The binder covers a largely polar stretch of an XRE family transcriptional regulator, where two short helices and the turn between them expose threonine hydroxyls, backbone groups, an alanine and an arginine. It is an 87-residue minibinder, and it meets this surface with its second and third helices.

Target sequence: MFSPSKLKHYRLANNLSQTAIANKLGVTRATLSAWETGKTVPNKKHLQELVQLLHTHPDNLQEEHPHLTLYKQLNKTNKKRSMNSLMTFS

Starting binder: MFERIMRKLRAIERAARRGEITADEAESLATEVGPEQLALEAELRRRGDYAALRRVKREYNEKASRLDAAIEERRRRERRERGEPPQ

A model of the two together, with the target as the first chain:
Amino acid sequence: MFSPSKLKHYRLANNLSQTAIANKLGVTRATLSAWETGKTVPNKKHLQELVQLLHTHPDNLQEEHPHLTLYKQLNKTNKKRSMNSLMTFS
Amino acid sequence: MFERIMRKLRAIERAARRGEITADEAESLATEVGPEQLALEAELRRRGDYAALRRVKREYNEKASRLDAAIEERRRRERRERGEPPQ
Repeated sequence: MFSPSKLKHYRLANNLSQTAIANKLGVTRATLSAWETGKTVPNKKHLQELVQLLHTHPDNLQEEHPHLTLYKQLNKTNKKRSMNSLMTFS
Repeated sequence: MFERIMRKLRAIERAARRGEITADEAESLATEVGPEQLALEAELRRRGDYAALRRVKREYNEKASRLDAAIEERRRRERRERGEPPQ
């Protein structure tokens, strides 16, 4: 699962602005900002370009513990979704 | 729609250069313009108008580069006004 916070971390570690990365990838700053705020996810091509540009590895732009992250999301979502599901789906 | 997006970016840049908003406010406002630009890009992509798509992307990033420079200049000024070391 792509990590917006790790993207931001590696970008700042390389002293790059969002616009600088956007220009190198042929996307807009708006696209880069959407990736870093979690509104959208980079496709496979852009992910590979980010890896090269940021001098890192695809695994470093993913959540380190996807099962733990998914568990935390499922706990919040299951409690909220289960209550909402009982009220909505009933 | 594109002209409104450019007008917003220009207004943010001007306000930051004049000191009317903080660097953080300018960054936040620039981020708020993003969805309008992405919607424009998506529409042009759906229509297959790739020449227009390339043009609006390039022009947006040209303004974004000017805006990023204005924001950085504003941050340096803010640090001086607070009495912080310039480095």

Every structure and outcome here comes from a computer prediction, and nothing has been measured in an experiment. Each step makes one change to the incumbent, the best design so far, and is compared with it.

We begin with E41H in helix 2, where the binder's glutamate hydrogen-bonds to target T28. The variant comes out far behind in the prediction and cannot be placed reliably on the target. Histidine probably lacks the geometry or charge that suits a carboxylate to this hydroxyl, and E41 stays.

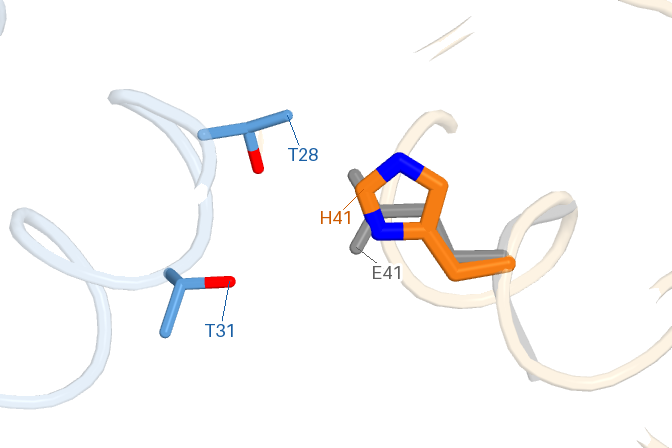
E41H near target T28 and T31, with the old side chain in gray, the new one in orange and target residues in blue. These views use one predicted model apiece and draw its polar contacts as dashes; only those that persist from model to model count as bonds in the text.

D68E lengthens a helix 3 aspartate that hydrogen-bonds to target T19 and forms a salt bridge with target R29. Computed binding goes down sharply, leaving no trustworthy structure. Since the charge is preserved, the extra methylene may be hard to accommodate in this particular design.

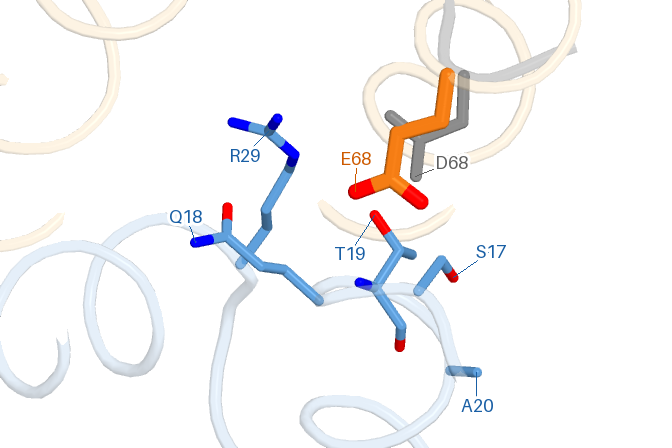
D68E beside target S17, Q18, T19 and R29.

D68T puts threonine in place of the same partner of target T19 and R29. The modelled interface deteriorates badly, and the binder's placement becomes uncertain. Threonine can hydrogen-bond but cannot form a salt bridge, a likely cost here. The starting design remains the incumbent.

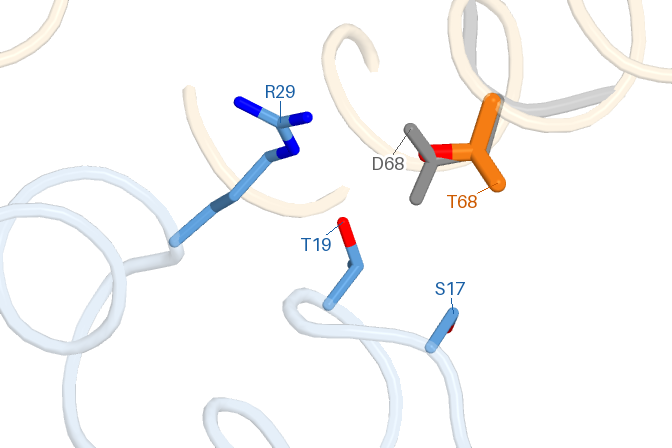
D68T with target S17, T19 and R29.

T31N changes a threonine in the binder's helix 2 that only grazes target R29 and S33. Predicted affinity increases greatly, and the variant becomes the incumbent. The asparagine hydrogen-bonds to R29 and rests against target S33 and T37. Its amide extends farther than the threonine hydroxyl, apparently enough to engage this polar patch.

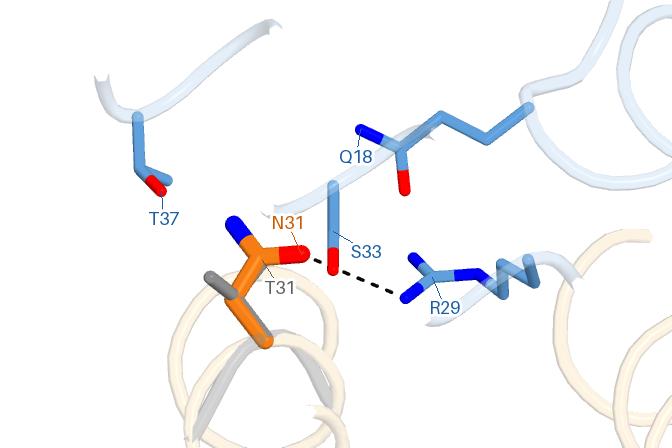
T31N among target Q18, R29, S33 and T37.

E27Q neutralizes a helix 2 glutamate that forms salt bridges with target K8 and R11 but also lies near the like-charged target E36. Computed binding falls steeply, with no dependable complex to inspect. The attraction to the basic residues seems to outweigh any repulsion, and E27 is retained.

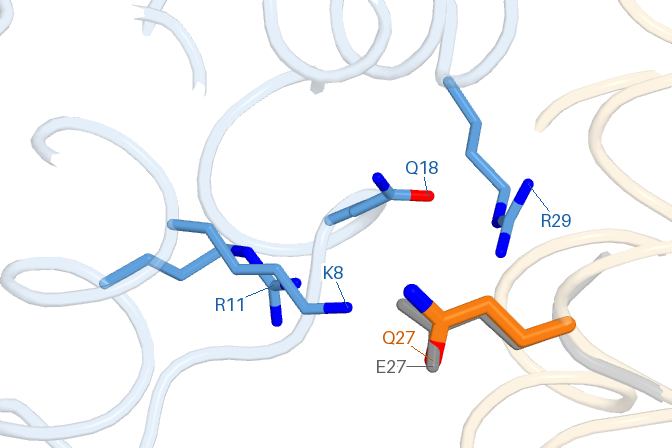
E27Q with target K8, R11, Q18 and R29.

N31S shortens the binder asparagine that bonds to target R29 and lies against S33 and T37. This variant finishes far behind the incumbent in the prediction. Serine merely brushes target S33 and K39, and the bond to R29 is gone. Taken with threonine, this suggests that a short hydroxyl side chain cannot span the gap.

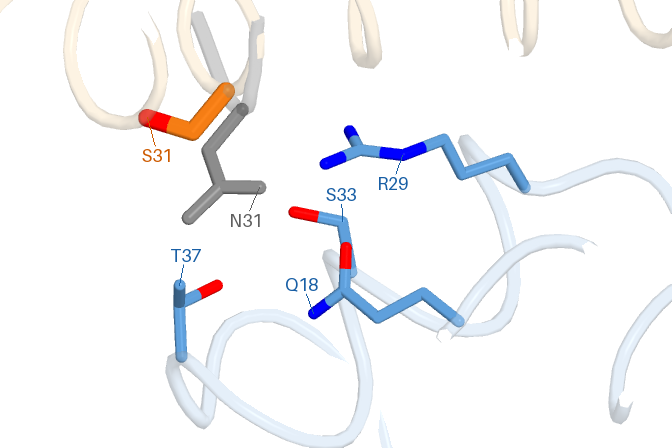
N31S facing target R29, S33 and T37.

D68P returns to helix 3, where the aspartate now hydrogen-bonds to target S17 and to both the side chain and backbone of T19, while still pairing with R29. The modelled interface deteriorates severely, and no reliable bound structure results. Proline offers neither a charge nor side-chain hydrogen bonds, and it tends to distort helices, so both chemistry and shape may suffer.

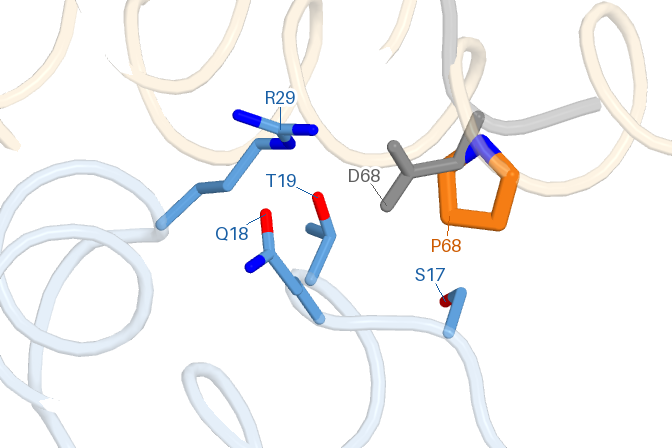
D68P next to target S17, Q18, T19 and R29.

In the same helix, N61I replaces an asparagine that touches target T19 and T28 and hydrogen-bonds to target N23 and the backbone of V27 and R29. Predicted affinity decreases greatly, and no convincing binding arrangement emerges. An amide both donates and accepts hydrogen bonds, whereas isoleucine's side chain does neither, so it probably leaves those target groups unsatisfied.

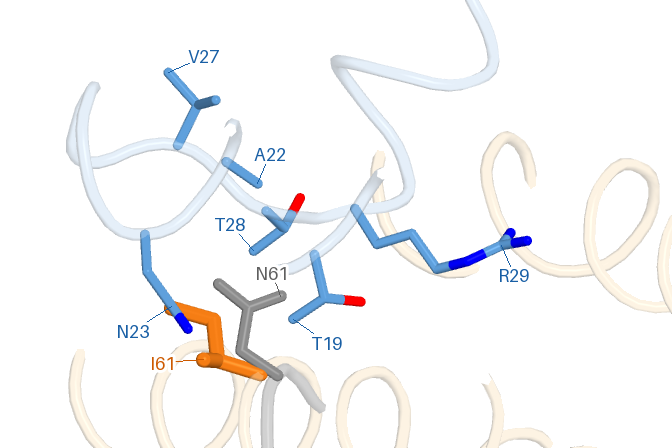
N61I among target T19, N23, V27, T28 and R29.

The next step, K57S, changes a helix 3 lysine that lies against target T28. Computed binding goes down, and the incumbent stands. Serine makes only glancing contact with T28. Lysine carries a long hydrocarbon stalk beneath its charge, and losing that packing surface is a plausible cause.

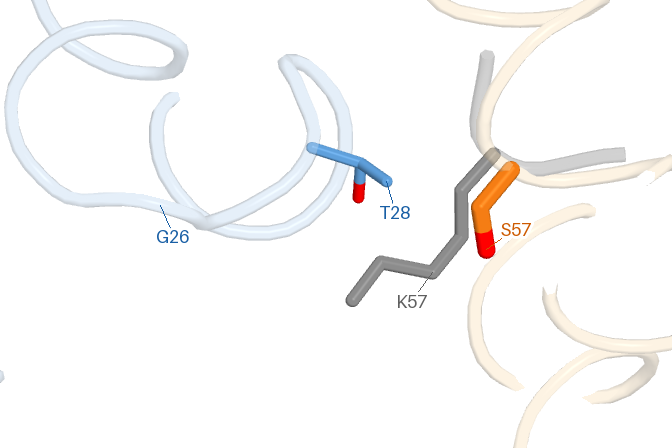
K57S near target G26 and T28.

R7E reverses the charge of a helix 1 arginine that just skims target M87. The prediction is essentially level, so the change is not carried forward. Glutamate skims M87 just as lightly, which suggests that this position is too peripheral for its charge to matter much.

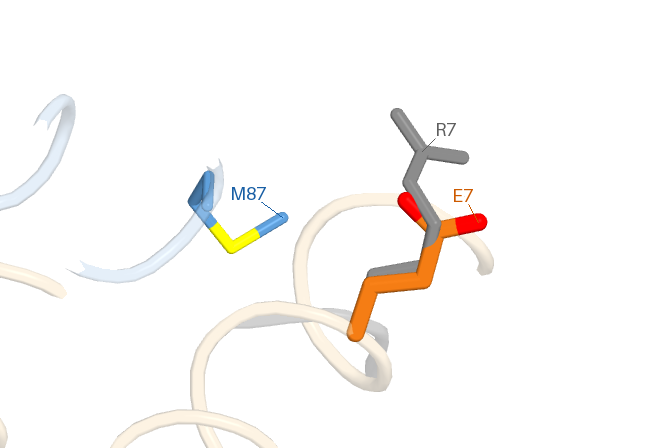
R7E beside target M87.

D68E is now made on the incumbent carrying N31, where the aspartate bonds to target S17 and T19 and pairs with R29. This time predicted affinity increases, and the variant takes over as incumbent. Glutamate preserves the hydrogen bonds and the salt bridge and also presses against T19, while binder A64 loses its contact with that threonine. The same change fares very badly on the starting design, and the two backgrounds differ only at binder position 31. Perhaps N31, which also engages R29, steadies the complex enough for the longer acid to settle in. The effect of a change can depend on the sequence around it.

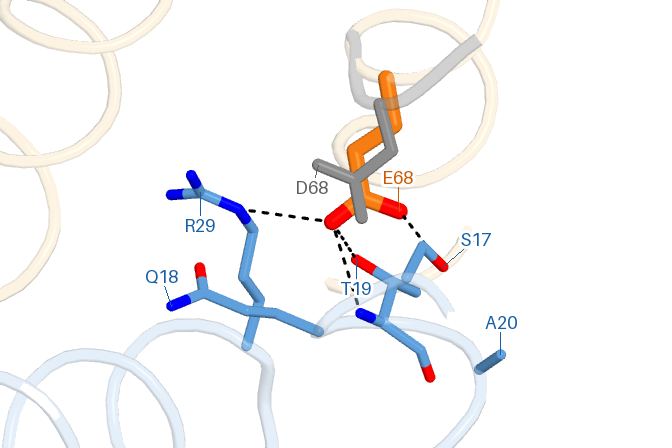
D68E among target S17, Q18, T19 and R29.

L38F puts an aromatic ring in place of a helix 2 leucine that nestles against target A30 and T31. The variant lands far behind in the prediction, without a credible placement on the target. Both side chains are hydrophobic, so the likely difficulty is shape, with the larger, rigid ring crowding a close approach between helices.

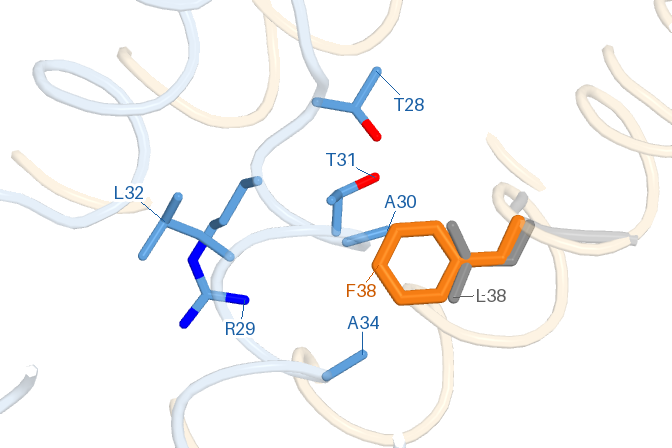
L38F facing target T28, A30, T31 and A34.

Y60D exchanges the helix 3 tyrosine that covers target T28 and A30 for aspartate. Computed binding drops sharply, and the structure is too uncertain to read new contacts from. A short, charged side chain presumably cannot replace the broad face of the ring, and it is costly to bury beside an alanine methyl group. Y60 stays.

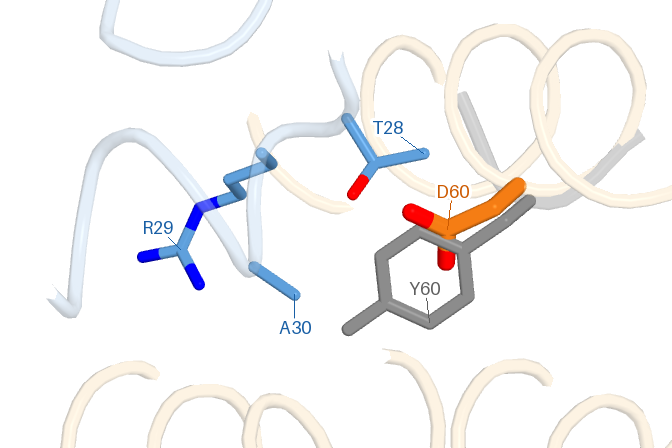
Y60D with target T28, R29 and A30.

K57M revisits the binder lysine, which in this incumbent lies along target V27 and T28 and hydrogen-bonds to the backbone of G26. The modelled interface improves, giving a new incumbent. Methionine gives up the hydrogen bond but keeps both packing contacts. Together with the serine result, this suggests that length and nonpolar surface matter more here than charge. Contacts also appear elsewhere, with binder K8 and I12 meeting target M83 and binder I21 meeting target R81. These may contribute, though the local contacts do not explain why they arise.

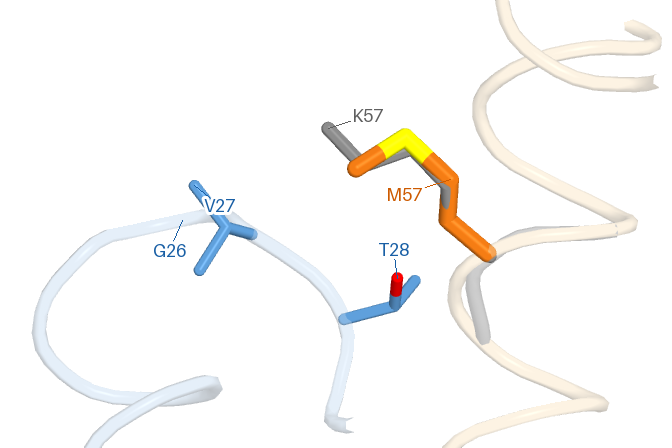
K57M alongside target G26, V27 and T28.

A64L enlarges a helix 3 alanine that sits against target R29. Predicted affinity decreases steeply, and the binder has no well-defined position on the target. Position 64 lies between binder N61 and E68 on one face of the helix, so leucine may hold both away from their hydrogen-bonding partners.

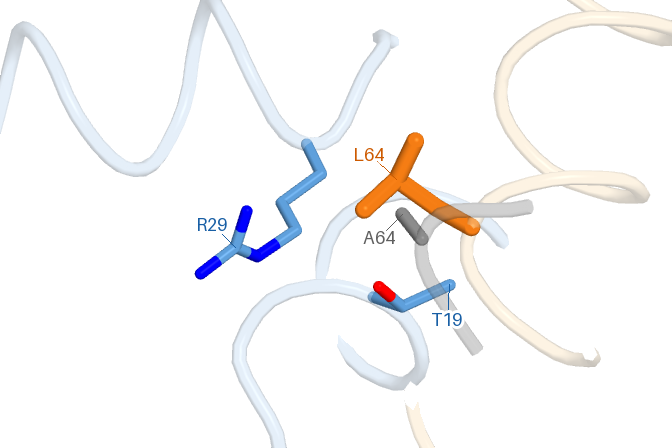
A64L near target T19 and R29.

A30E introduces an acid into helix 2, where the binder's alanine scarcely reaches target R29. In the prediction it comes out far behind. The glutamate does lie against R29 and form a salt bridge with it, and binder E68 gains packing there too. However, the contacts of binder K8 and I12 with target M83, and of binder I21 with target R81, disappear. Those losses may outweigh a second acid on an arginine that is already paired. A new salt bridge alone does not guarantee better computed binding.

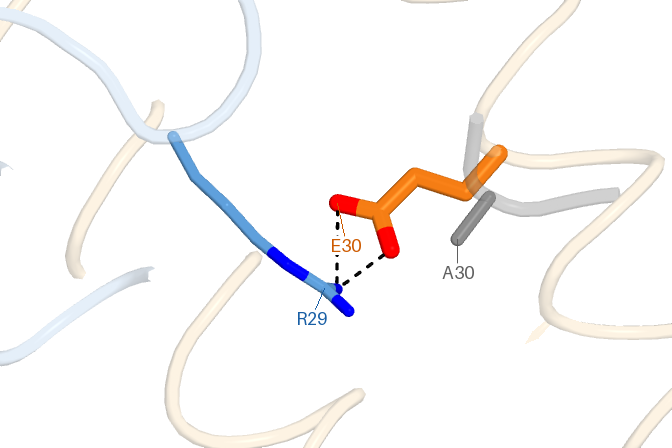
A30E on the binder, beside target R29.

A64G removes the methyl group with which the binder's alanine touches target R29. The modelled interface deteriorates greatly, and no dependable complex is found. Glycine gives up packing surface and favors a helix less than alanine does, and either could be responsible. With leucine also disfavored, the position appears to have a narrow size preference.

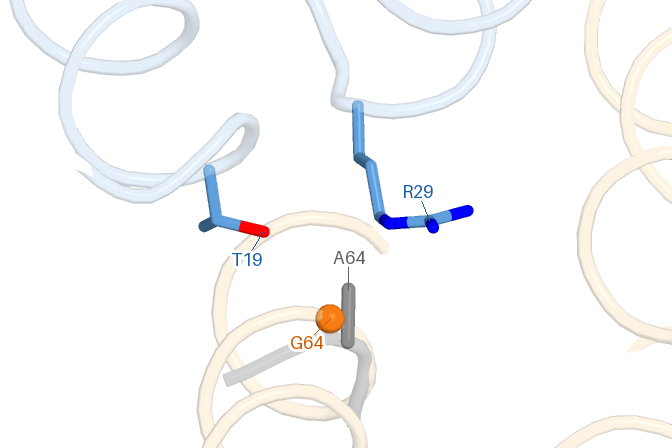
A64G with target T19 and R29.

The best design of the series is the last incumbent, T31N+K57M+D68E. It comes out far ahead of the start in the prediction, and its interface is modelled with confidence.

Final binder: MFERIMRKLRAIERAARRGEITADEAESLANEVGPEQLALEAELRRRGDYAALRRVMREYNEKASRLEAAIEERRRRERRERGEPPQ

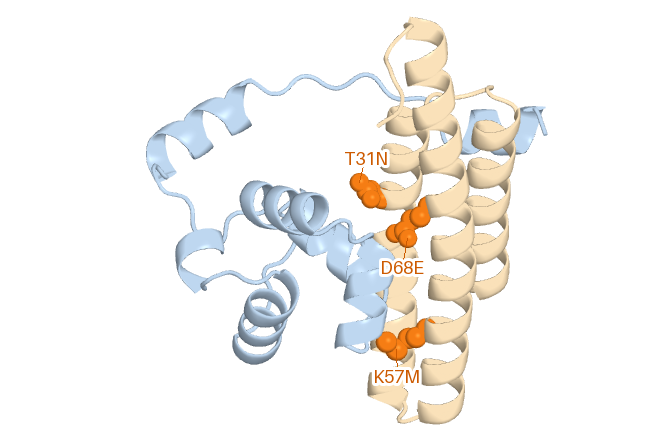
The whole final complex, with the target in pale blue, the binder in pale orange and the side chains of T31N+K57M+D68E as orange spheres.

Against this target, the predictions favor polar side chains with the reach to meet R29 and its neighbors. Asparagine at binder position 31 bonds to target R29 and S33 in the final complex, and asparagine at 61 satisfies target N23 and the backbone of V27 and R29. Position 68 calls for an acid facing target S17, T19 and R29, with glutamate preferred only once N31 is present. Binder E27 complements target K8, and binder E41 bonds to target T28.

Beside these bonds, the predictions favor closely fitted packing over target V27 to T31, supplied by leucine at binder position 38, methionine at 57, tyrosine at 60 and alanine at 64. They disfavor extra bulk at 38 or 64, glycine at 64, proline at 68, short hydroxyl side chains at 31 or 57, isoleucine at 61, an acid at 30 or 60, and the loss of the acid at 27, 41 or 68.